Side-chain changes in an antibody Fv modelled against a Heimdallarchaeum protein

The starting design was an antibody Fv that sat across a mostly helical surface of an RNase III domain-containing protein from Heimdallarchaeum. All the complexes were modelled, and every binding outcome is a prediction drawn from them rather than a measurement.

Target: MDNSFLNKKKLNEIINNKQLAKFGDSVVNFVYSYALFKAYNILVGIKVSDYCLSEACKGSPLRDYVGTRKKKGELGDAVEAFIGYIVIQNESKLLEIVSNMVQFFKLTKIALKQPEEAICIKAFSFLIDKLFNEL

Starting design: VH: EVQLVQSGAEVKKPGASVKVSCKASGFTITSYGIHWVRQRPGQGLEWIGWIKPFADVEMFDPKFQGKARITVDASISTAYLELSRLRSDDTAVYYCSRTLLDYWGQGTLVTVSS VL: AVVMTQTPLSLPVTLGQPASISCKSSQSSVEEGVKIKVNWFQQRPGQSPKRLIYLTSKRSSGVPDRFSGSGSGTDFTLKISRVEAEDLGVYYCWQDLGFIYTFGQGTKLEIK

In silico complex, binder last:
């Protein structure tokens, strides 16, 4: 049903929406922070970097919908807008996204010794794959 | 048009290695990643593993861990499956498919015999 | 690891009649709040697999509406409302947990 709604042009318009990106910024920070707590009992407030989100976008199908010649900040914004849009369309997805990220942490055996940026990039790349496949 | 085109049939002796290629067109290979699946003669499909190269994530079924390696050369839009220490029961058709599993390569027969 | 068990392994059918294939997972979830989703594949003789159903119940593009998927928890079903000659072949379920994947053993759909 909603997949007939998200053609390439429509998805491009959504992920280039700056207001959705600003909302999505809060969503991604919450999801990542809460998933760390649930998976590892690490209680922190994380500001997910533009670099993390940009790299995750490049390694995901979402990259093909952003357009060419986009800068790091614009790729990160696209991820935020995408995730923000999905949560707005279905608020139950917020906690489902947290659970998916916890699954990623547990199944990939991410050790606390890996650089934090590498963990972040992998987690969001996985999440984008899951959400894109559900369109 | 999305396509995955695999390299031709291989004949190998036990103990050797093989490297099968899967050339992608119509999509960005590093954005989707690639699954590898095998089918032994007269048997069902077996998942080998998967790679998402930009995120440096690869996962394997436990029975292929340490035996299979998946790599991607993004410059030529090609994924590879390498199997080491081949045995006769590694004789199979090997398929690649992109992450969504919506498009599959044509398969590559690898025959392992002495 | 999650094991996907298909029943039956061989399904003799009469053309024009319905067919139903079952797929059962050994676990309902590997992580709290994550549900197993199932894909269904068709493999005709001598061909590569073709995806029919994804996310348990969504038909892939170009798949006839006589194919439907359903299920939840550990139990999943592929139904063909009216079997046609072109439907003969082997059907596989496939669990989708994001990073770890498993095929069922396959169900051969053949003329009675």
């Amino acid at each position: 049903m909603d997949n007939s709604f998200l053609n390439k042009k429509k998805l491009n318009e959504i992920i280039n929406n700056k207001q959705l990106a600003k909302f999505g910024d809060s969503v991604v920070n919450f999801v990542y922070s809460y998933a760390l707590f649930k998976a590892y009992n690490i209680l922190v407030g994380i500001k997910v970097s533009d670099y993390c989100l940009s790299e995750a976008c490049k390694g995901s199908p979402l990259r093909d919908y952003v357009g060419t010649r986009k800068k790091k900040g614009e790729l990160g914004d696209a991820v935020e807008a995408f995730i923000g849009y999905i949560v707005i369309q279905n608020e139950s997805k917020l906690l489902e996204i947290v659970s998916n990220m916890v699954q990623f942490f547990k199944l990939t055996k991410i050790a606390l010794k890996q650089p934090e940026e590498a963990i972040c990039i992998k987690a969001f790349s996985f999440l984008i794959d899951k959400l894109f496949n559900e369109l | 048009e999305v396509q995955l085109v695999q390299s031709g049939a291989e004949v190998k002796k036990p103990g050797a290695s093989v490297k099968v290629s899967c050339k992608a067109s119509g999509f960005t290979i590093t954005s989707y990643g690639i699954h590898w699946v095998r089918q032994r003669p007269g048997q069902g499909l077996e998942w080998i593993g998967w790679i998402k190269p930009f995120a440096d994530v690869e996962m394997f079924d436990p029975k292929f861990q340490g035996k299979a390696r998946i790599t991607v050369d993004a410059s030529i839009s090609t994924a590879y499956l390498e199997l080491s220490r081949l045995r006769s029961d590694d004789t199979a058709v090997y398929y690649c498919s992109r992450t969504l599993l919506d498009y599959w390569g044509q398969g590559t027969l690898v025959t392992v015999s002495s | 690891a999650v094991v996907m068990t298909q029943t039956p392994l061989s399904l003799p059918v009469t053309l024009g009649q319905p067919a139903s294939i079952s797929c059962k997972s050994s676990q309902s979830s590997v992580e709290e709040g994550v549900k197993i989703k199932v894909n269904w594949f068709q493999q005709r003789p001598g061909q590569s697999p073709k995806r029919l159903i994804y996310l348990t119940s969504k038909r892939s593009s170009g798949v006839p509406d006589r194919f439907s998927g359903s299920g939840s928890g550990t139990d999943f079903t592929l139904k063909i409302s009216r079997v046609e000659a072109e439907d003969l072949g082997v059907y596989y379920c496939w669990q989708d947990l994001g990073f770890i994947y498993t095929f069922g053993q396959g169900t051969k759909l053949e003329i009675k």

Numbering is sequential along each chain, and residues without a heavy-chain or light-chain label belong to the target. Heavy-chain CDR-H1 lay along S60, P61 and D64, while CDR-H2 spanned from E55, K58 and G59 to K122, S125 and D129. CDR-H3 reached N133, and the light chain covered parts of the stretch from S99 to T108, along with F126 and E134. Each round was compared with the parent sequence, the best design up to that point.

Round 1. Heavy-chain Y32->L and V57->Q changed a CDR-H1 ring that rested on P61 and a CDR-H2 valine that lay against K122. The pair was flagged as probably far looser than the parent sequence and was dropped. No reliable complex emerged, so neither new side chain could be assigned contacts or singled out as the cause.

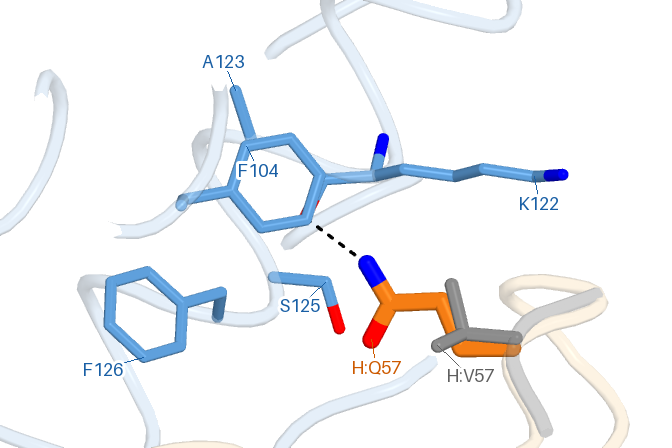
Heavy-chain V57->Q near target F104, K122 and F126, with the old side chain gray, the new one orange and target residues blue. In every panel, a dashed line is a polar contact in that particular model; the discussion ignores those that don't recur across predictions.

Round 2. Heavy-chain S31->R came with heavy-chain A55->V. The serine had hydrogen-bonded to the S60 backbone, and the alanine had only grazed K122 and S125. The predicted consequence was greatly strengthened binding, and this became the parent sequence. The arginine stretched along G59, S60 and R63, hydrogen-bonded to the K58 backbone and formed a salt bridge with D64, which plausibly outweighed repulsion from R63. The valine settled against F104, K122, S125 and F126, so either change could have contributed.

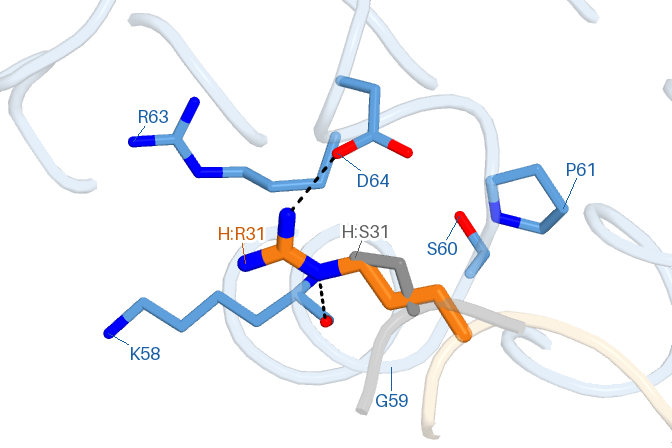
Heavy-chain S31->R beside target K58, S60, R63 and D64.

Round 3. Light-chain E32->D shortened a CDR-L1 residue whose backbone bonded to S99, and light-chain F99->Y added a hydroxyl to a CDR-L3 ring lying against Q103, F104, L107 and F126. Together they gave a predicted affinity that was conserved, and neither was kept. The aspartate engaged K38 and S99, while the tyrosine held the ring's contacts except F104. Small gains and losses may have cancelled.

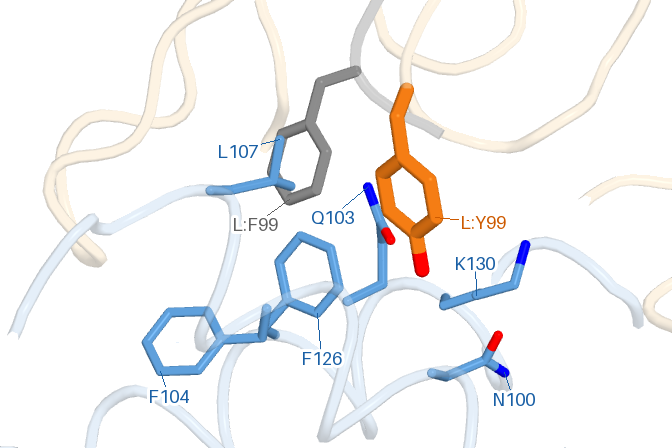
Light-chain F99->Y among target Q103, F104, L107 and F126.

Round 4. Heavy-chain R31->D reversed the charge facing D64, and light-chain V34->F enlarged a side chain resting on S99. Honestly, this mutant looked like a long step backward in predicted binding, and it was discarded. The aspartate still touched S60 but lost the K58 backbone bond and put a negative charge beside D64. That seemed the likelier problem, although the phenylalanine also made only glancing contact with S99, N100 and Q103.

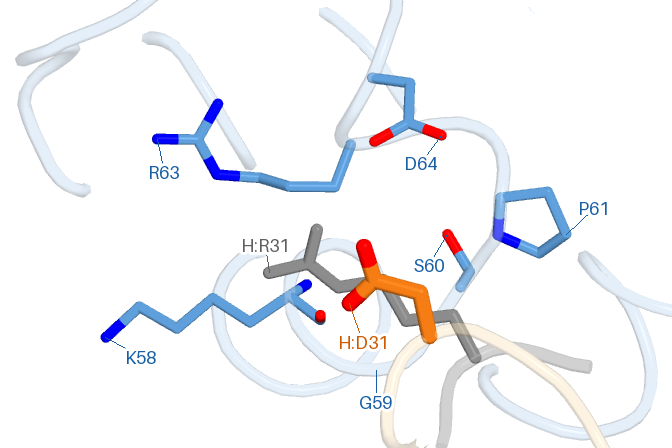
Heavy-chain R31->D beside target K58, S60, R63 and D64.

Round 5. Light-chain E32->D was tried alone, at the residue whose backbone bonded to S99. It was flagged as probably indistinguishable in binding from the parent sequence, which stayed. The bond survived, as one would expect of a main-chain interaction, and the K38 salt bridge from round 3 did not recur. Side-chain length appeared to matter little here.

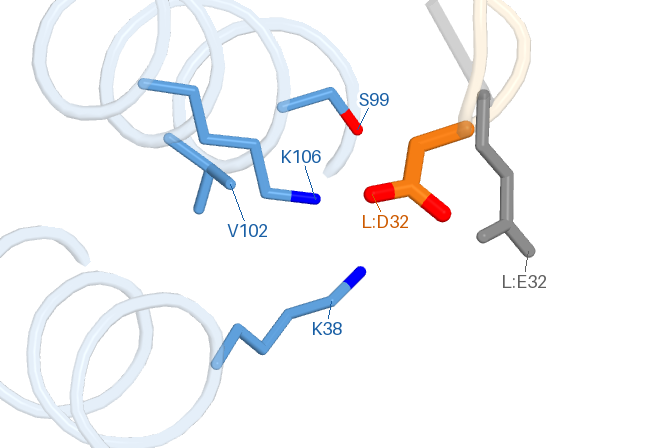
Light-chain E32->D near target K38, S99, V102 and K106.

Round 6. Heavy-chain Y32->V replaced the ring resting on P61 with a short, branched side chain. The computed consequence was weakened binding, so the tyrosine stayed. Valine scarcely reached P61, and heavy-chain D56 also lost its salt bridge with K122. Aromatic rings stack well against proline, and valine probably could not supply that broad face.

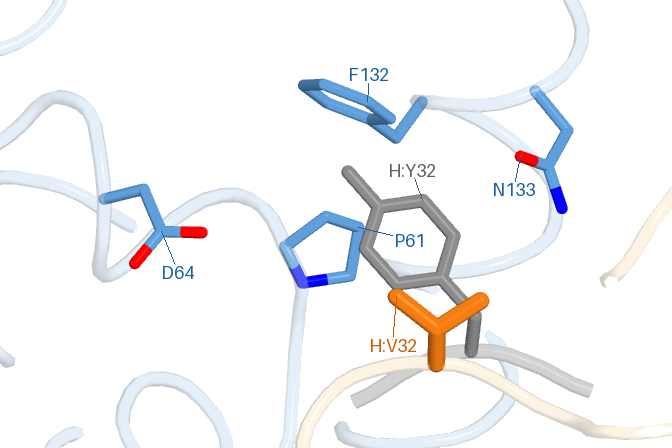
Heavy-chain Y32->V near target P61, D64 and N133.

Round 7. Tyrosine went in at three sites: heavy-chain R31->Y, heavy-chain D56->Y and light-chain K58->Y. The old residues had, respectively, paired with D64, paired with K122 and bonded to the E134 backbone. These changes gave a predicted affinity that was severely compromised, and they were rejected. Heavy-chain Y31 lay against R63 and D64, while the other rings hardly met the target. Trading charged partners for neutral bulk probably hurt, though the loss could not be apportioned.

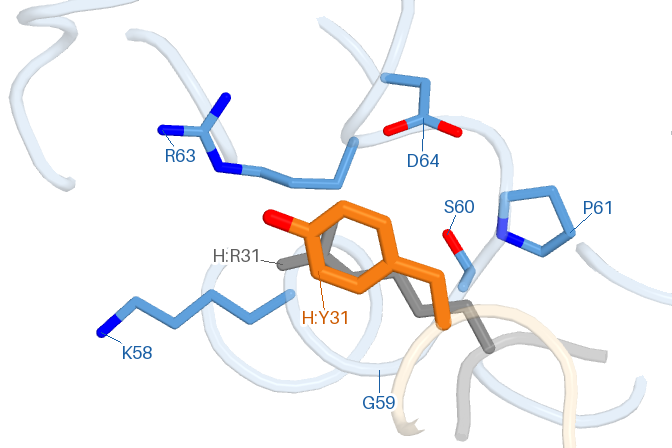
Heavy-chain R31->Y beside target K58, R63 and D64.

Round 8. Light-chain L55->W, S61->R and G98->L were combined. The leucine had leaned on E134, the serine had no consistent partner, and the glycine had brushed Q103. In the prediction, this mutant looked like a step backward, and the parent sequence stood. The tryptophan still met E134, the arginine found nothing, and the new leucine contacted Q103, F104 and L107. However, the Fv shifted, taking heavy-chain R31 off the K58 backbone and heavy-chain F54 off I121 and S125. Added light-chain bulk may have unseated the heavy chain.

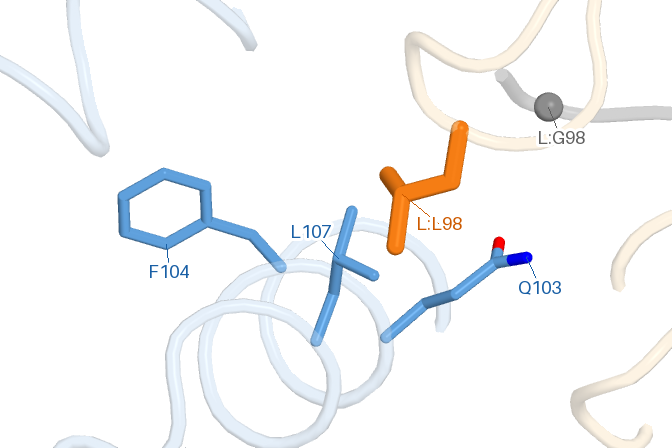
Light-chain G98->L beside target Q103, F104 and L107.

Round 9. Light-chain Y54->L changed a framework residue that lay against L135 and bonded to its backbone, while light-chain L97->P changed one that skimmed Q103. The pair was flagged as probably binding more loosely and was set aside. The leucine touched E134 but had no hydroxyl to bond with, and the proline only grazed K130. CDR-L1 also lost its links to S99 and K106. Either the missing hydroxyl or a stiffened CDR-L3 could have been responsible.

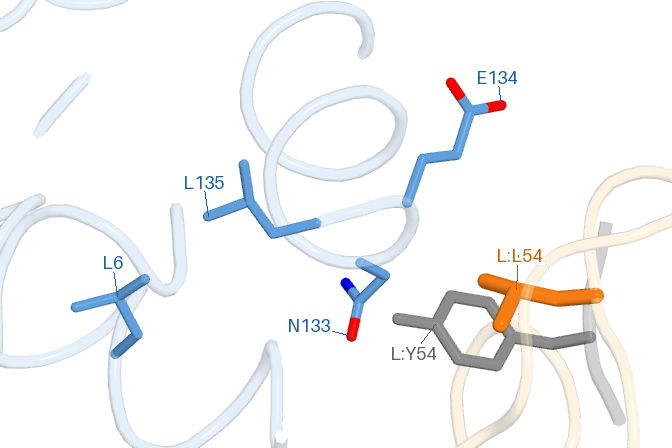
Light-chain Y54->L near target N133, E134 and L135.

Round 10. Heavy-chain R31->S and K52->Y were joined by light-chain E32->D. The arginine had reached the K58 backbone and D64, the lysine had linked the G59 backbone and D129, and the glutamate's backbone had bonded to S99. The predicted consequence was greatly weakened binding, and nothing was carried forward. The serine reached only G59 and S60, and the aspartate all but left S99. The tyrosine fitted closely, bonding to G59 and S125 and lying against F126 and D129. As in rounds 4 and 7, losing the arginine was the leading suspect.

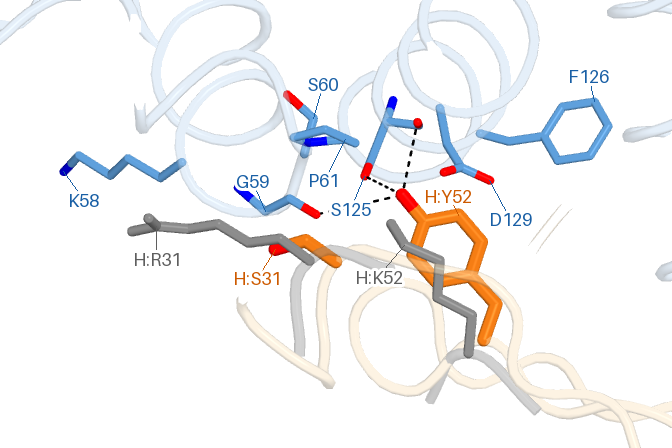
Heavy-chain R31->S and K52->Y among target K58, G59, S125, F126 and D129.

Round 11. Heavy-chain K52->Y was combined with light-chain G98->N and F99->Y. The lysine had paired with D129, the glycine had brushed Q103, and the phenylalanine had touched Q103, F104, L107 and F126. The three gave a predicted affinity that was improved, making this the parent sequence. Heavy-chain Y52 bonded to the G59 and S125 backbones and covered F126 and D129, while heavy-chain T99 gained a hydrogen bond to D129. Light-chain N98 bonded to S99, N100 and Q103, and light-chain Y99 met N100, Q103, F126 and K130. The added hydrogen bonds plausibly repaid the lost salt bridge, but no single change could be credited.

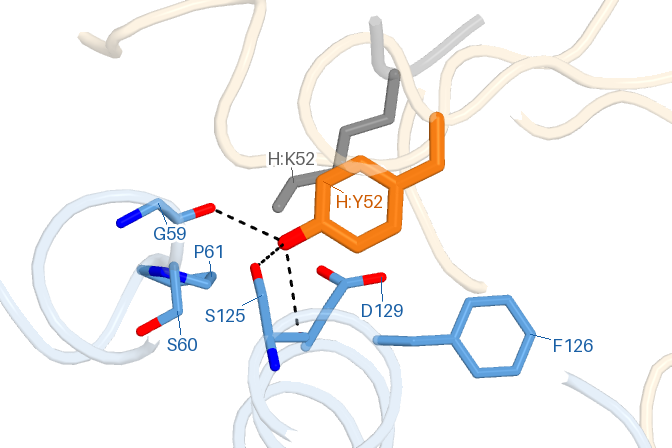
Heavy-chain K52->Y among target G59, S125, F126 and D129.

Round 12. Heavy-chain T99->Q altered the CDR-H3 residue touching D129 and N133. With it came light-chain Y99->R, at the ring against F126 and K130, and light-chain I100->W, at a residue just reaching Q103. This mutant looked like a major step backward in predicted binding and was abandoned. It had no dependable placement on the target, so crowding, or repulsion between arginine and K130, remained conjecture.

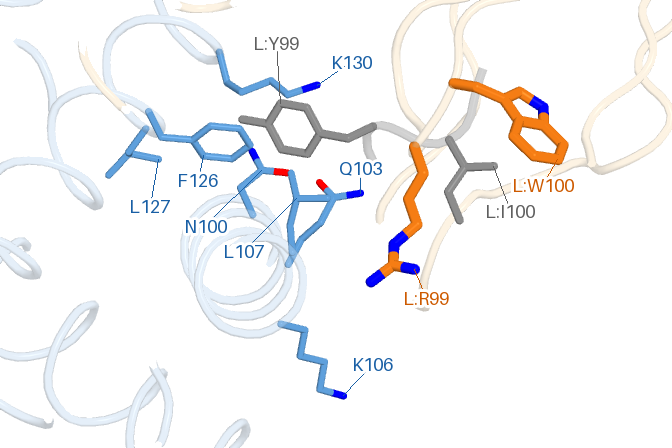
Light-chain Y99->R and I100->W near target Q103, L107, F126 and K130.

Round 13. Heavy-chain Y52->K and light-chain Y99->G replaced two rings that both touched F126. The pair was flagged as probably binding far more loosely, and both tyrosines were retained. Lysine restored the D129 salt bridge, but glycine left only a faint contact with L107. The Fv shifted, and heavy-chain W50 lost F126 as well. Because the lysine had served in earlier parents, I suspected the missing light-chain ring more, though it was not tested alone.

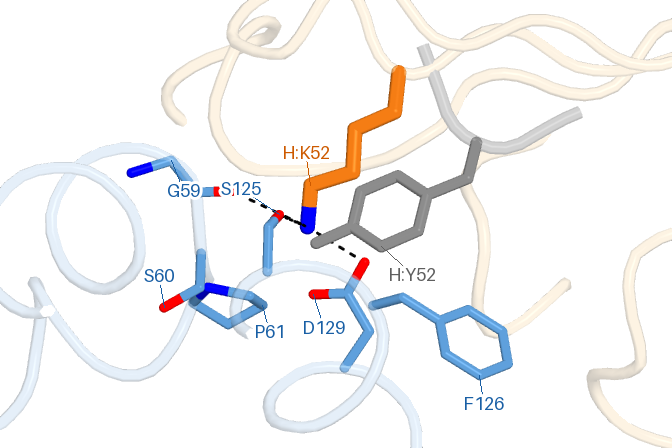
Heavy-chain Y52->K among target G59, S125, F126 and D129.

Round 14. Heavy-chain V55->A restored the starting residue where valine had been touching K122 and F126. The predicted consequence was strengthened binding, and this became the parent sequence. Alanine kept only K122, but the backbone of heavy-chain G33 gained a bond to D129 and heavy-chain L100 reached K130. With heavy-chain Y52 now against F126, a smaller neighbor may have let the loops settle. This also hinted that arginine had driven the gain in round 2, albeit in a different background.

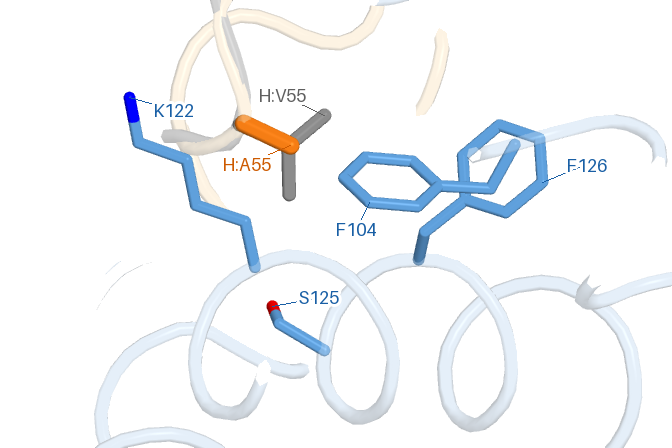
Heavy-chain V55->A near target F104, K122, S125 and F126.

Round 15. Heavy-chain G33->S added a side chain where the backbone bonded to D129, and light-chain Y101->F removed a hydroxyl from a ring that grazed K130. The pair gave a computed affinity that was essentially conserved, and the parent sequence was kept. Serine added its own bond to D129, while phenylalanine had no lasting contact. The new bond may have done little more than replace one to water.

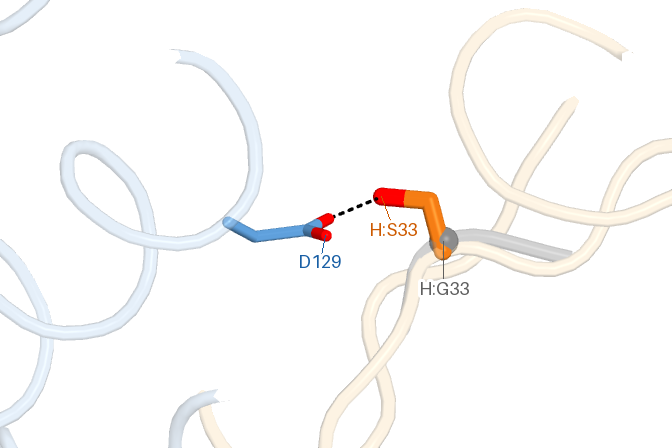
Heavy-chain G33->S beside target D129.

Round 16. Heavy-chain F54->L changed the CDR-H2 ring lying against G59, I121 and S125. Honestly, this looked like a large step backward in the prediction, and it was not adopted. Leucine only skimmed K122 and S125, and heavy-chain R31 swung from K58, R63 and D64 toward G59 and D129. The flat ring probably both filled its site and held the arginine in place, which hydrophobicity alone could not do.

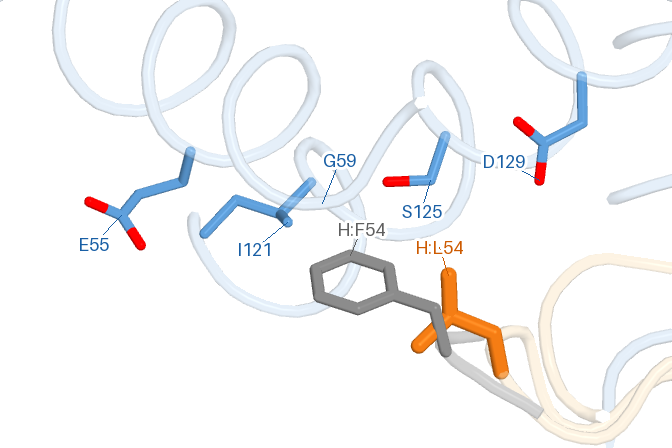
Heavy-chain F54->L among target G59, I121, S125 and D129.

Round 17. Heavy-chain Y32->E, heavy-chain F54->W and light-chain Y101->R replaced three rings. The first had touched P61 and N133, the second G59, I121 and S125, and the third, faintly, K130. The set was flagged as probably far looser in binding than the parent sequence and was dropped. No trustworthy complex formed, so contacts offered no explanation. The loss fitted earlier sensitivity at both heavy-chain sites, without showing that tryptophan alone would be harmful.

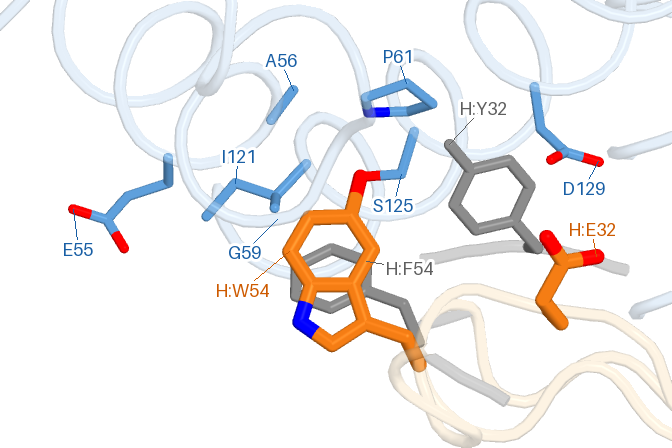
Heavy-chain F54->W and Y32->E near target G59, P61, I121 and S125.

The best design came from round 14, with a confidently modelled interface and predicted binding far better than the start. It carried heavy-chain S31->R and K52->Y and light-chain G98->N and F99->Y.

Final design: VH: EVQLVQSGAEVKKPGASVKVSCKASGFTITRYGIHWVRQRPGQGLEWIGWIYPFADVEMFDPKFQGKARITVDASISTAYLELSRLRSDDTAVYYCSRTLLDYWGQGTLVTVSS VL: AVVMTQTPLSLPVTLGQPASISCKSSQSSVEEGVKIKVNWFQQRPGQSPKRLIYLTSKRSSGVPDRFSGSGSGTDFTLKISRVEAEDLGVYYCWQDLNYIYTFGQGTKLEIK

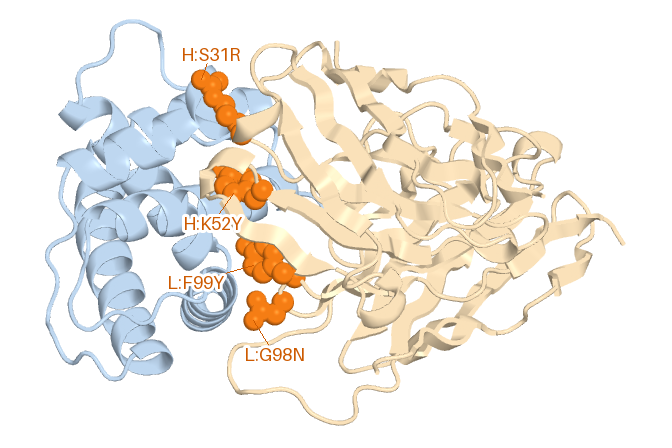
The whole final complex, with the target pale blue, the binder pale orange and side chains that differ from the start as orange spheres.

For this target, the predictions favored a long, positive side chain at heavy-chain 31, reaching the K58 backbone and D64. Every variant lacking it after round 2 fared far worse, though each had other changes too. The clearest single-change evidence favored rings at heavy-chain 32, over P61, and heavy-chain 54, against G59, I121 and S125. It also favored small alanine over valine at heavy-chain 55 once heavy-chain Y52 was present.

Tyrosines at heavy-chain 52 and light-chain 99 around F126, with asparagine at light-chain 98 bonding to the S99 to Q103 stretch, were favored as a group. Light-chain Y54 and K58, which held the backbone at the target's C-terminal end, also seemed worth keeping. The models argued against shrinking the interface rings, placing an acid beside D64, or adding bulk at several sites together, since extra contacts did not reliably improve predicted binding.